Student: The target is YahA, or possibly one domain of it: MTDLTVANTILAQLGGNRFRMMTGAKNFVGAADSLMFQIPTSKKINKVRVTLTADDLYTVEFMNFSMKKLACVTLKTVEGIYFDMLQEVFTEATGLYTRL

The starting design is a 93-residue minibinder: NEDEDEDEESFKDREIEVAREFYEELKKKNGGKPVTAEQLASVILHKLFGPDEPPQYLSDDMQEQLIDIVKPVLSEIDPKLLEEFKKFVRKFQ

The predicted pose of the binder on its target:
């Protein structure tokens, strides 16, 4: 049975539809404990993965995905993030606002 | 302007060449057994998006991106696998 509870929670905590509208986030991949997506409006960091770890904190990976090279490179990883800091961590790394 | 070639046609050729390399590598590792849609999708997701758990959900545009990656190669060399690949990725609604 597929369970997307964690992935859906991550998207809601990032801001849900407002997050998607403000950042252009698309190409979503949901896994058991993570949500991954692309941000076409940003050049350097254009792919993000948010993972719920065993200690109930988040790890956020900021990546550059290149279709030309068919490769993905992690540029920054932030660990130990409480759920209420997800939007702030995202904005600090990407420069994209998620609300207001 | 991002590479020495700078040609859009050259970039598309490289994507096709890389996708073909993924397919041929899997075929070799399979010992001549047919490559499955699941194997190919897993390799592409791993290479394109880094280490990842098996997906349980792919948005519609993500499914189309995966199909677009394999379509030029598989439509030529393994059209049956292309159709199986489309069916496989679309299960993740």
């Amino acid at each position: 049975m597929t369970d997307l509870t964690v992935a859906n929670t991550i998207l809601a905590q990032l801001g849900g539809n407002r997050f998607r509208m403000m950042t252009g986030a698309k190409n979503f991949v949901g896994a058991a404990d993570s949500l991954m997506f692309q941000i076409p409006t940003s050049k350097k960091i254009n792919k993000v993965r948010v993972t719920l770890t065993a200690d109930d904190l988040y790890t956020v990976e900021f990546m550059n995905f290149s279709m030309k090279k068919l490769a993905c490179v992690t540029l920054k990883t932030v660990e130990g993030i409480y759920f209420d800091m997800l939007q702030e961590v995202f904005t600090e790394a990407t420069g994209l606002y998620t609300r207001l | 302007n991002e590479d020495e070639d700078e040609d859009e046609e050259s970039f598309k050729d490289r994507e096709i060449e890389v996708a073909r390399e993924f397919y041929e590598e899997l075929k070799k590792k399979n010992g001549g057994k047919p490559v499955t849609a699941e194997q190919l999708a897993s390799v592409i997701l791993h290479k394109l998006f880094g280490p990842d758990e098996p997906p349980q959900y792919l948005s519609d545009d993500m499914q189309e991106q995966l199909i677009d990656i394999v379509k030029p190669v598989l439509s030529e060399i393994d059209p049956k696998l292309l159709e199986e690949f489309k069916k496989f990725v679309r299960k993740f609604q």

How does it sit on the target?

Tutor: The structures and effects on binding here are all computed predictions, presumably reasonable but not measured. The binder lays a short strand alongside one of the target's. Its Gln56 and Tyr57 make backbone hydrogen bonds with target Gly30, Leu58 rests on target Val29, and Ser59 continues the pairing with target Phe28. In the binder's third helix, Asp61, Met62 and Gln65 gather around target Asn27. Its first helix covers target Met67, Lys68 and Leu70, its second meets target Met36, Lys47 and Phe65, and its Asp52 forms a salt bridge with target Arg49.

Student: How would you categorise M62L?

Tutor: Affinity-enhancing, by prediction. Methionine lies against target Asn27 and Val29. Leucine leaves Val29 but stays on Asn27, adding a backbone hydrogen bond. The whole binder shifts, bringing its Arg14 and Leu48 onto target Met67 and taking its Phe22 off target Leu70. Perhaps the shorter, branched side chain allows better seating. This mutant becomes the incumbent, the best design so far, on which new mutations are made.

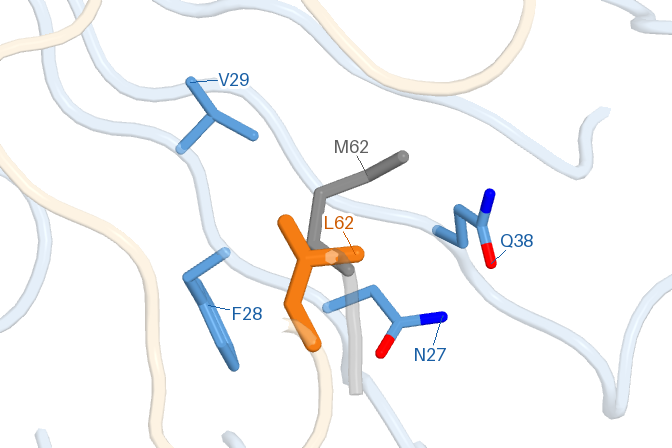
M62L is shown with target Asn27, Phe28, Val29 and Gln38, the old side chain in gray, the new in orange and the target's residues in blue. Throughout, dashed lines are the polar contacts of just the one model drawn; the text goes by what most predictions agree on, which may be fewer bonds.

Student: Would F11Y/E15Q help or hurt the interaction?

Tutor: It is predicted to help. Both first-helix positions touch target Met67 before and after, and binder Val18 now joins them. Removing a charge beside methionine may be favorable, and tyrosine preserves the aromatic ring, but neither mutation can take the credit alone. Both carry forward.

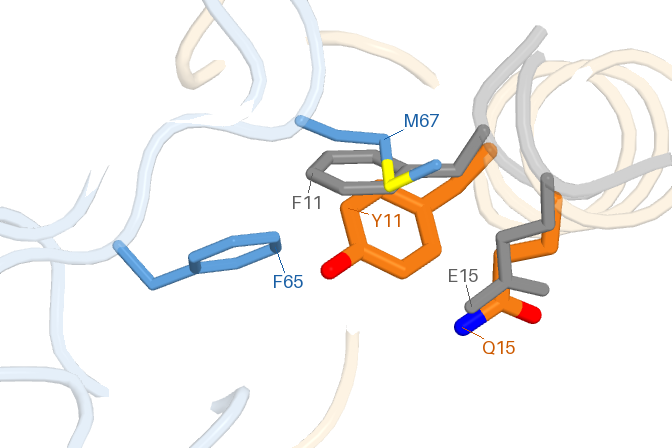
F11Y/E15Q is shown beside target Phe65 and Met67.

Student: Is K47V/Y57F a stronger binder?

Tutor: No, it is modelled as far weaker, so the incumbent stays. Binder position 47 only grazes target Phe65 either way. Phe57 keeps the backbone bond to target Gly30 and adds contact with target Leu4, while binder Val18 loses target Met67. Valine is a poor helix former, which might matter at 47, but the contacts hardly explain so large a drop.

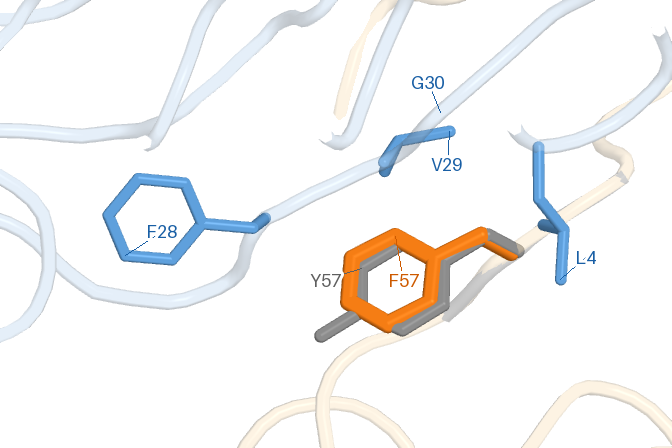
Y57F is shown with target Leu4, Phe28, Val29 and Gly30.

Student: Which binds more strongly, Q15L/Q56F or the incumbent?

Tutor: The incumbent, as computed. Leu15 still touches target Met67, though binder Val18 loses it. Phe56 retains the strand pairing and target Ala32 but gives up target Ala31. The more hydrophobic pair brings no new contact, and either mutation could be responsible.

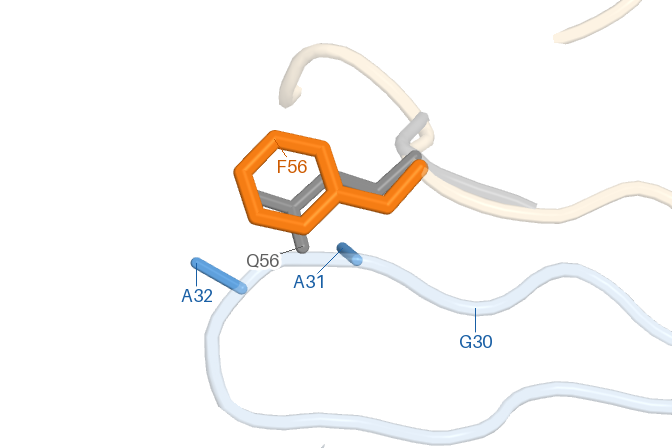
Q56F is shown with target Gly30, Ala31 and Ala32.

Student: What category does D3E fall into?

Tutor: Predicted affinity-neutral, so it is not kept. The binder's Asp3, in its opening loop, touches target Lys68, whereas glutamate finds no lasting partner. That contact seems dispensable.

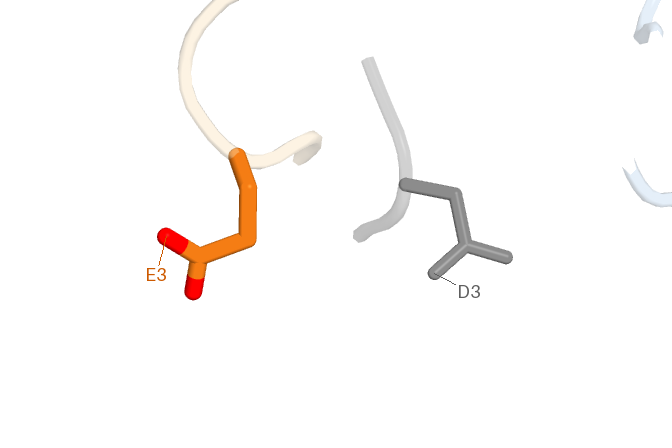
D3E is shown with the old binder laid onto the new pose and no target residue near enough to draw.

Student: Does P51M/P55S help or hurt?

Tutor: It is expected to hurt. In the loop before the binder's strand, Pro51 touches target Val29, and methionine also reaches target Met36, Phe37, Gln38 and Lys47. Position 55 stays marginal, while nearby backbone hydrogen bonds rearrange. Broader contact is no guarantee of improvement: proline restricts the backbone, and losing that restraint at 55 may outweigh the added packing.

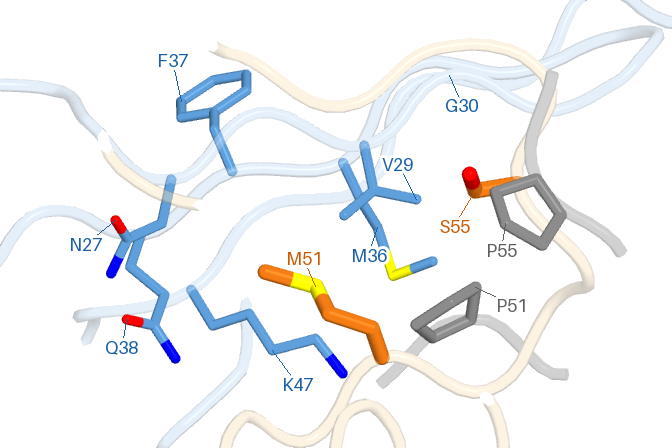
P51M/P55S is shown with target residues including Val29, Met36, Gln38 and Lys47.

Student: Does V18K bind more strongly?

Tutor: No, its predicted binding is much weaker. Val18, on the first helix, nestles against target Met67 and Leu70. Lysine keeps only Leu70, and contacts fall away at binder Leu48, Pro51 and Gln56 too. A charged side chain probably suits this hydrophobic patch poorly.

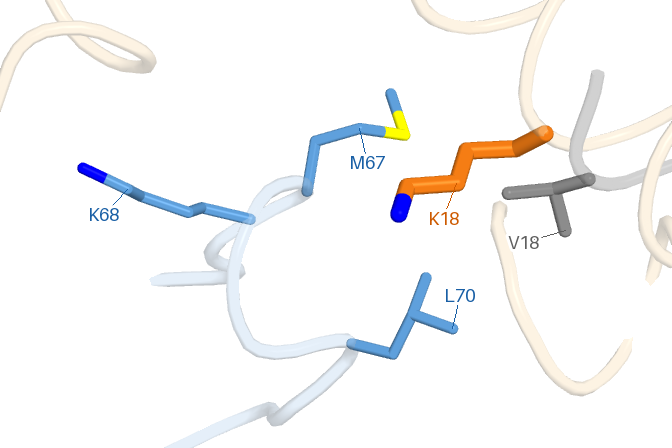
V18K is shown with target Met67, Lys68 and Leu70.

Student: How does P51V/D52I rank against the incumbent?

Tutor: The mutant appears stronger in the prediction and becomes the incumbent. Val51 keeps proline's contact with target Val29 and adds target Met36. Asp52 has no steady partner by this stage, and isoleucine merely brushes target Arg49. Better hydrophobic packing could offset losses elsewhere, such as binder Val18 leaving target Met67, but the two mutations' contributions are not separated.

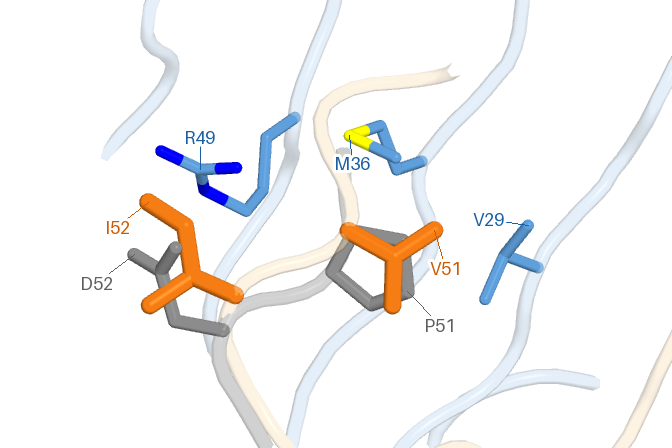
P51V/D52I is shown with target Val29, Met36 and Arg49.

Student: How would you classify E64D?

Tutor: Affinity-neutral, as modelled. Neither acid at this third-helix position holds on to the target, and the incumbent keeps Glu64.

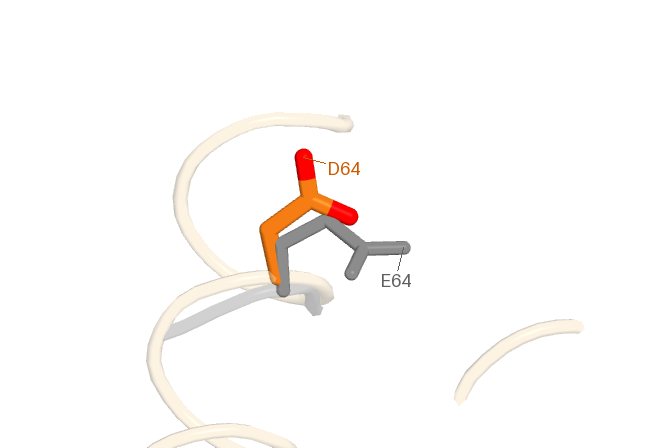
E64D is shown with no target residue close enough to draw.

Student: Would Y57V/S59W help or hurt?

Tutor: Hurt, and badly, according to the prediction. Both positions keep their backbone pairing, but Val57 no longer lies against target Gly30. Trp59 reaches target Val29 and Leu35 while losing serine's side-chain hydrogen bond to the backbone of target Phe28. Binder Val51 also leaves target Met36. Bulk may be a poor substitute for a well-placed hydroxyl, although the missing ring at 57 could matter too.

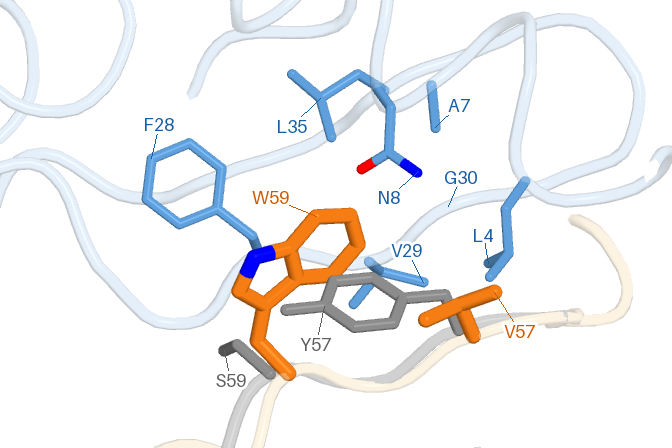
Y57V/S59W is shown with target residues including Leu4, Phe28, Gly30 and Leu35.

Student: Is P55E a stronger binder?

Tutor: No, it is computed to be far weaker. Both residues only skim target Val29 and Gly30, so the contacts don't explain it. Proline may hold the binder's loop in shape just before the strand, which would also fit the decline in the mutant containing P55S.

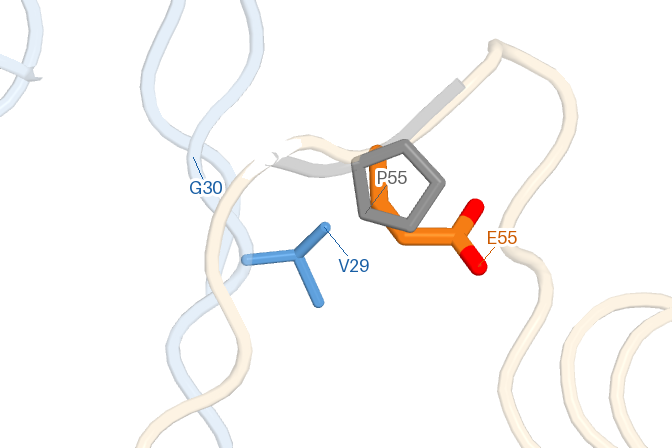
P55E is shown beside target Val29 and Gly30.

Student: Which is stronger, G50A/Q93N or the incumbent?

Tutor: They look equivalent in the prediction, so the incumbent stands. Gly50 is barely engaged, while alanine settles against target Lys47 and Cys72. The binder's last residue loses a faint touch on target Leu4. Together these bring no evident gain.

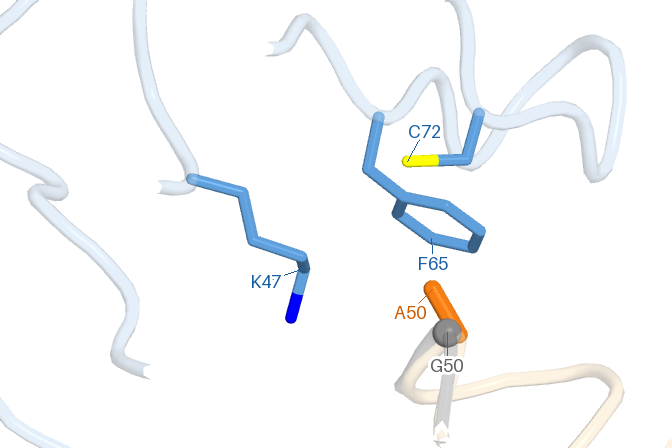
G50A is shown with target Lys47, Phe65 and Cys72.

Student: How would you categorise E53T/L62F?

Tutor: Predicted affinity-reducing. Loop position 53 remains at the fringe, near target Ala31. Phe62 keeps target Asn27 and reaches target Val29, as methionine does in the start. Both fare worse than leucine, suggesting that a compact side chain fits best, though E53T may share the blame here.

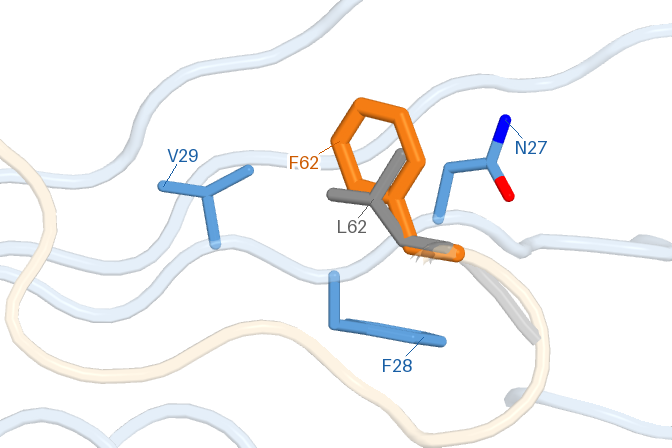
L62F is shown with target Asn27, Phe28 and Val29.

Student: Does D13K/E21M help or hurt?

Tutor: Neither, really, as modelled. These first-helix positions have no stable contact with the target before or after, which probably explains why the change in charge is tolerated. Neither mutation is kept.

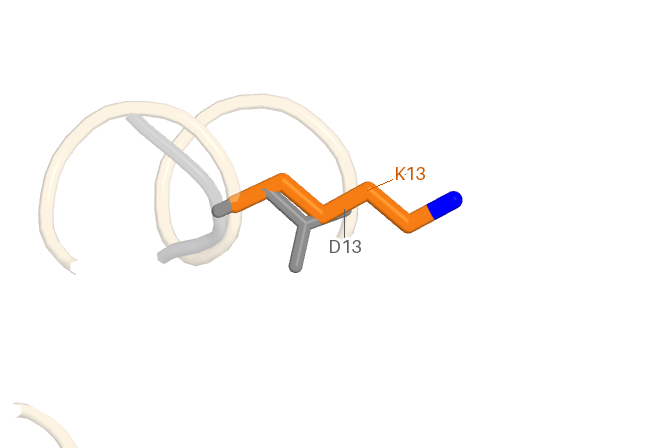
D13K is shown with no target residue within drawing range.

Student: Is Y57F alone a stronger binder?

Tutor: No, it is expected to bind about as well, and Tyr57 stays. Phenylalanine loses target Leu4 but preserves both the packing and the backbone bond with target Gly30, so the hydroxyl seems unnecessary. This points toward K47V as the trouble in K47V/Y57F, although the incumbent has changed since then.

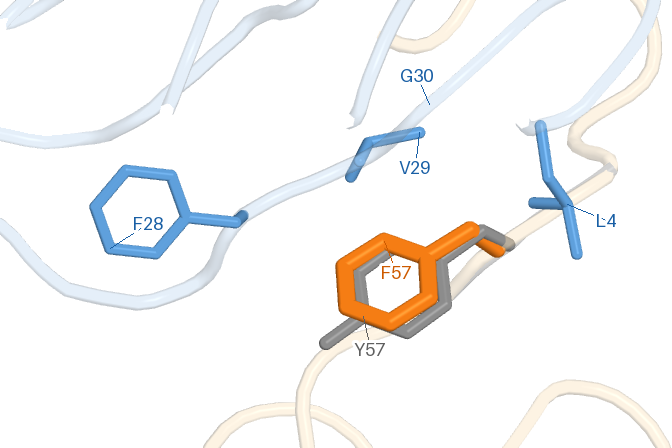
Y57F is shown beside target Leu4, Phe28, Val29 and Gly30.

Student: Where does I52D/Q56Y rank against the incumbent?

Tutor: Level in predicted binding, so it is not adopted. Asp52 turns a glancing contact with target Arg49 into a salt bridge. Tyr56 keeps glutamine's contacts and adds target Asp3. The effects may both be small or may cancel; an exposed salt bridge often gains little because water competes for the charges.

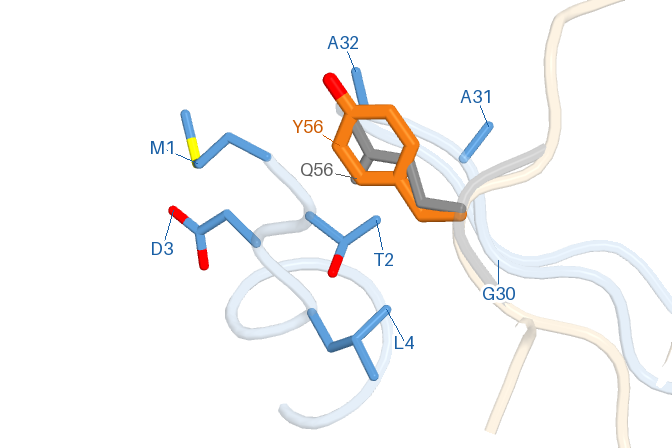
Q56Y is shown with target residues including Thr2, Asp3, Ala31 and Ala32.

Student: Which category fits E4D/R14K?

Tutor: Affinity-neutral by prediction, leaving the incumbent in place. Binder position 4 stays unengaged. Lys14 rests on target Met67 as arginine does, presumably because both have long aliphatic stems. Binder Val18 regains target Met67 without apparent benefit.

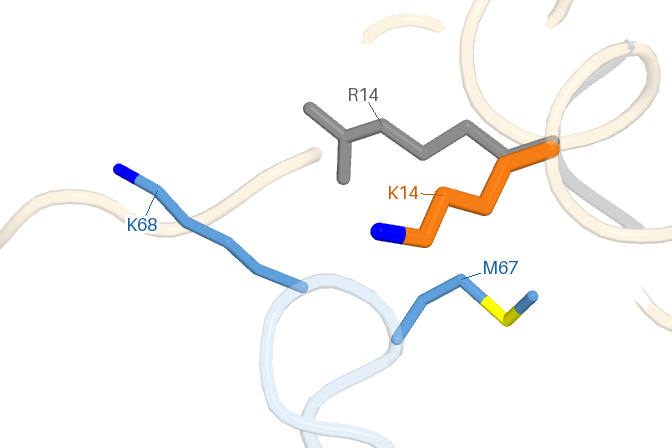
R14K is shown with target Met67 and Lys68.

Student: Would Q56F/Q65I help or hurt?

Tutor: It is predicted to hurt greatly. Phe56 keeps the strand pairing and adds target Asp3 and Leu4, but Ile65 cannot make glutamine's hydrogen bond to target Asn27. That loss is a plausible cause, given that a ring at 56 is tolerated in I52D/Q56Y. Still, both mutants containing Q56F lose ground, so it cannot be cleared.

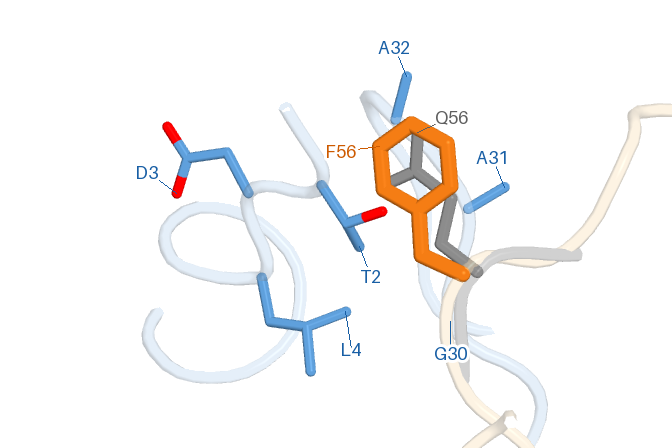
Q56F is shown with target Thr2, Asp3, Leu4, Gly30, Ala31 and Ala32.

Student: Which design is best overall?

Tutor: The one carrying F11Y/E15Q/P51V/D52I/M62L. It is predicted to bind far better than the start, and its interface is modelled with confidence.

Its sequence is: NEDEDEDEESYKDRQIEVAREFYEELKKKNGGKPVTAEQLASVILHKLFGVIEPPQYLSDDLQEQLIDIVKPVLSEIDPKLLEEFKKFVRKFQ

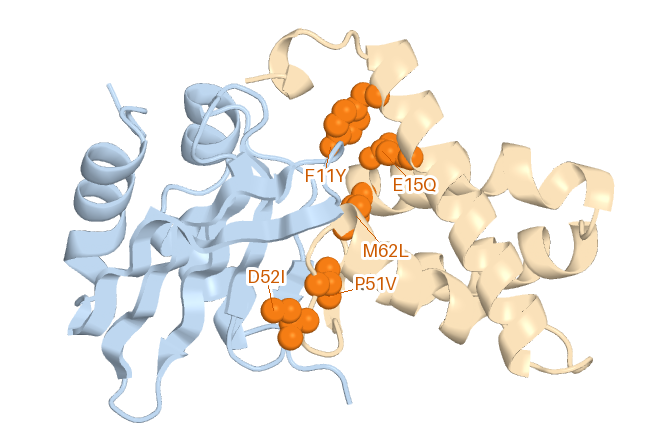
The final complex is shown with the target in pale blue, the binder in pale orange and the side chains that differ from the start as orange spheres.

Student: What does this target want from a binder?

Tutor: The predictions favor backbone pairing between binder residues 56 to 59 and target Phe28 and Gly30, apparently supported by proline at 55, an aromatic ring at 57 and serine's small hydroxyl group at 59. Around target Asn27, they favor leucine at binder position 62 and probably a hydrogen-bonding side chain such as glutamine at 65.

They also favor covering the target's hydrophobic patches. Binder Tyr11, Arg14, Gln15 and Leu48 surround target Met67, nonpolar Val18 meets target Leu70, and Val51, introduced together with Ile52, covers target Val29 and Met36.

They argue most directly against lysine at binder position 18 and glutamate at 55. Paired mutations also cast doubt on valine at 47 or 57, phenylalanine at 56 or 62, tryptophan at 59 and isoleucine at 65. Changes away from the interface make little predicted difference, and larger side chains that simply touch more of the target bring no reliable gain.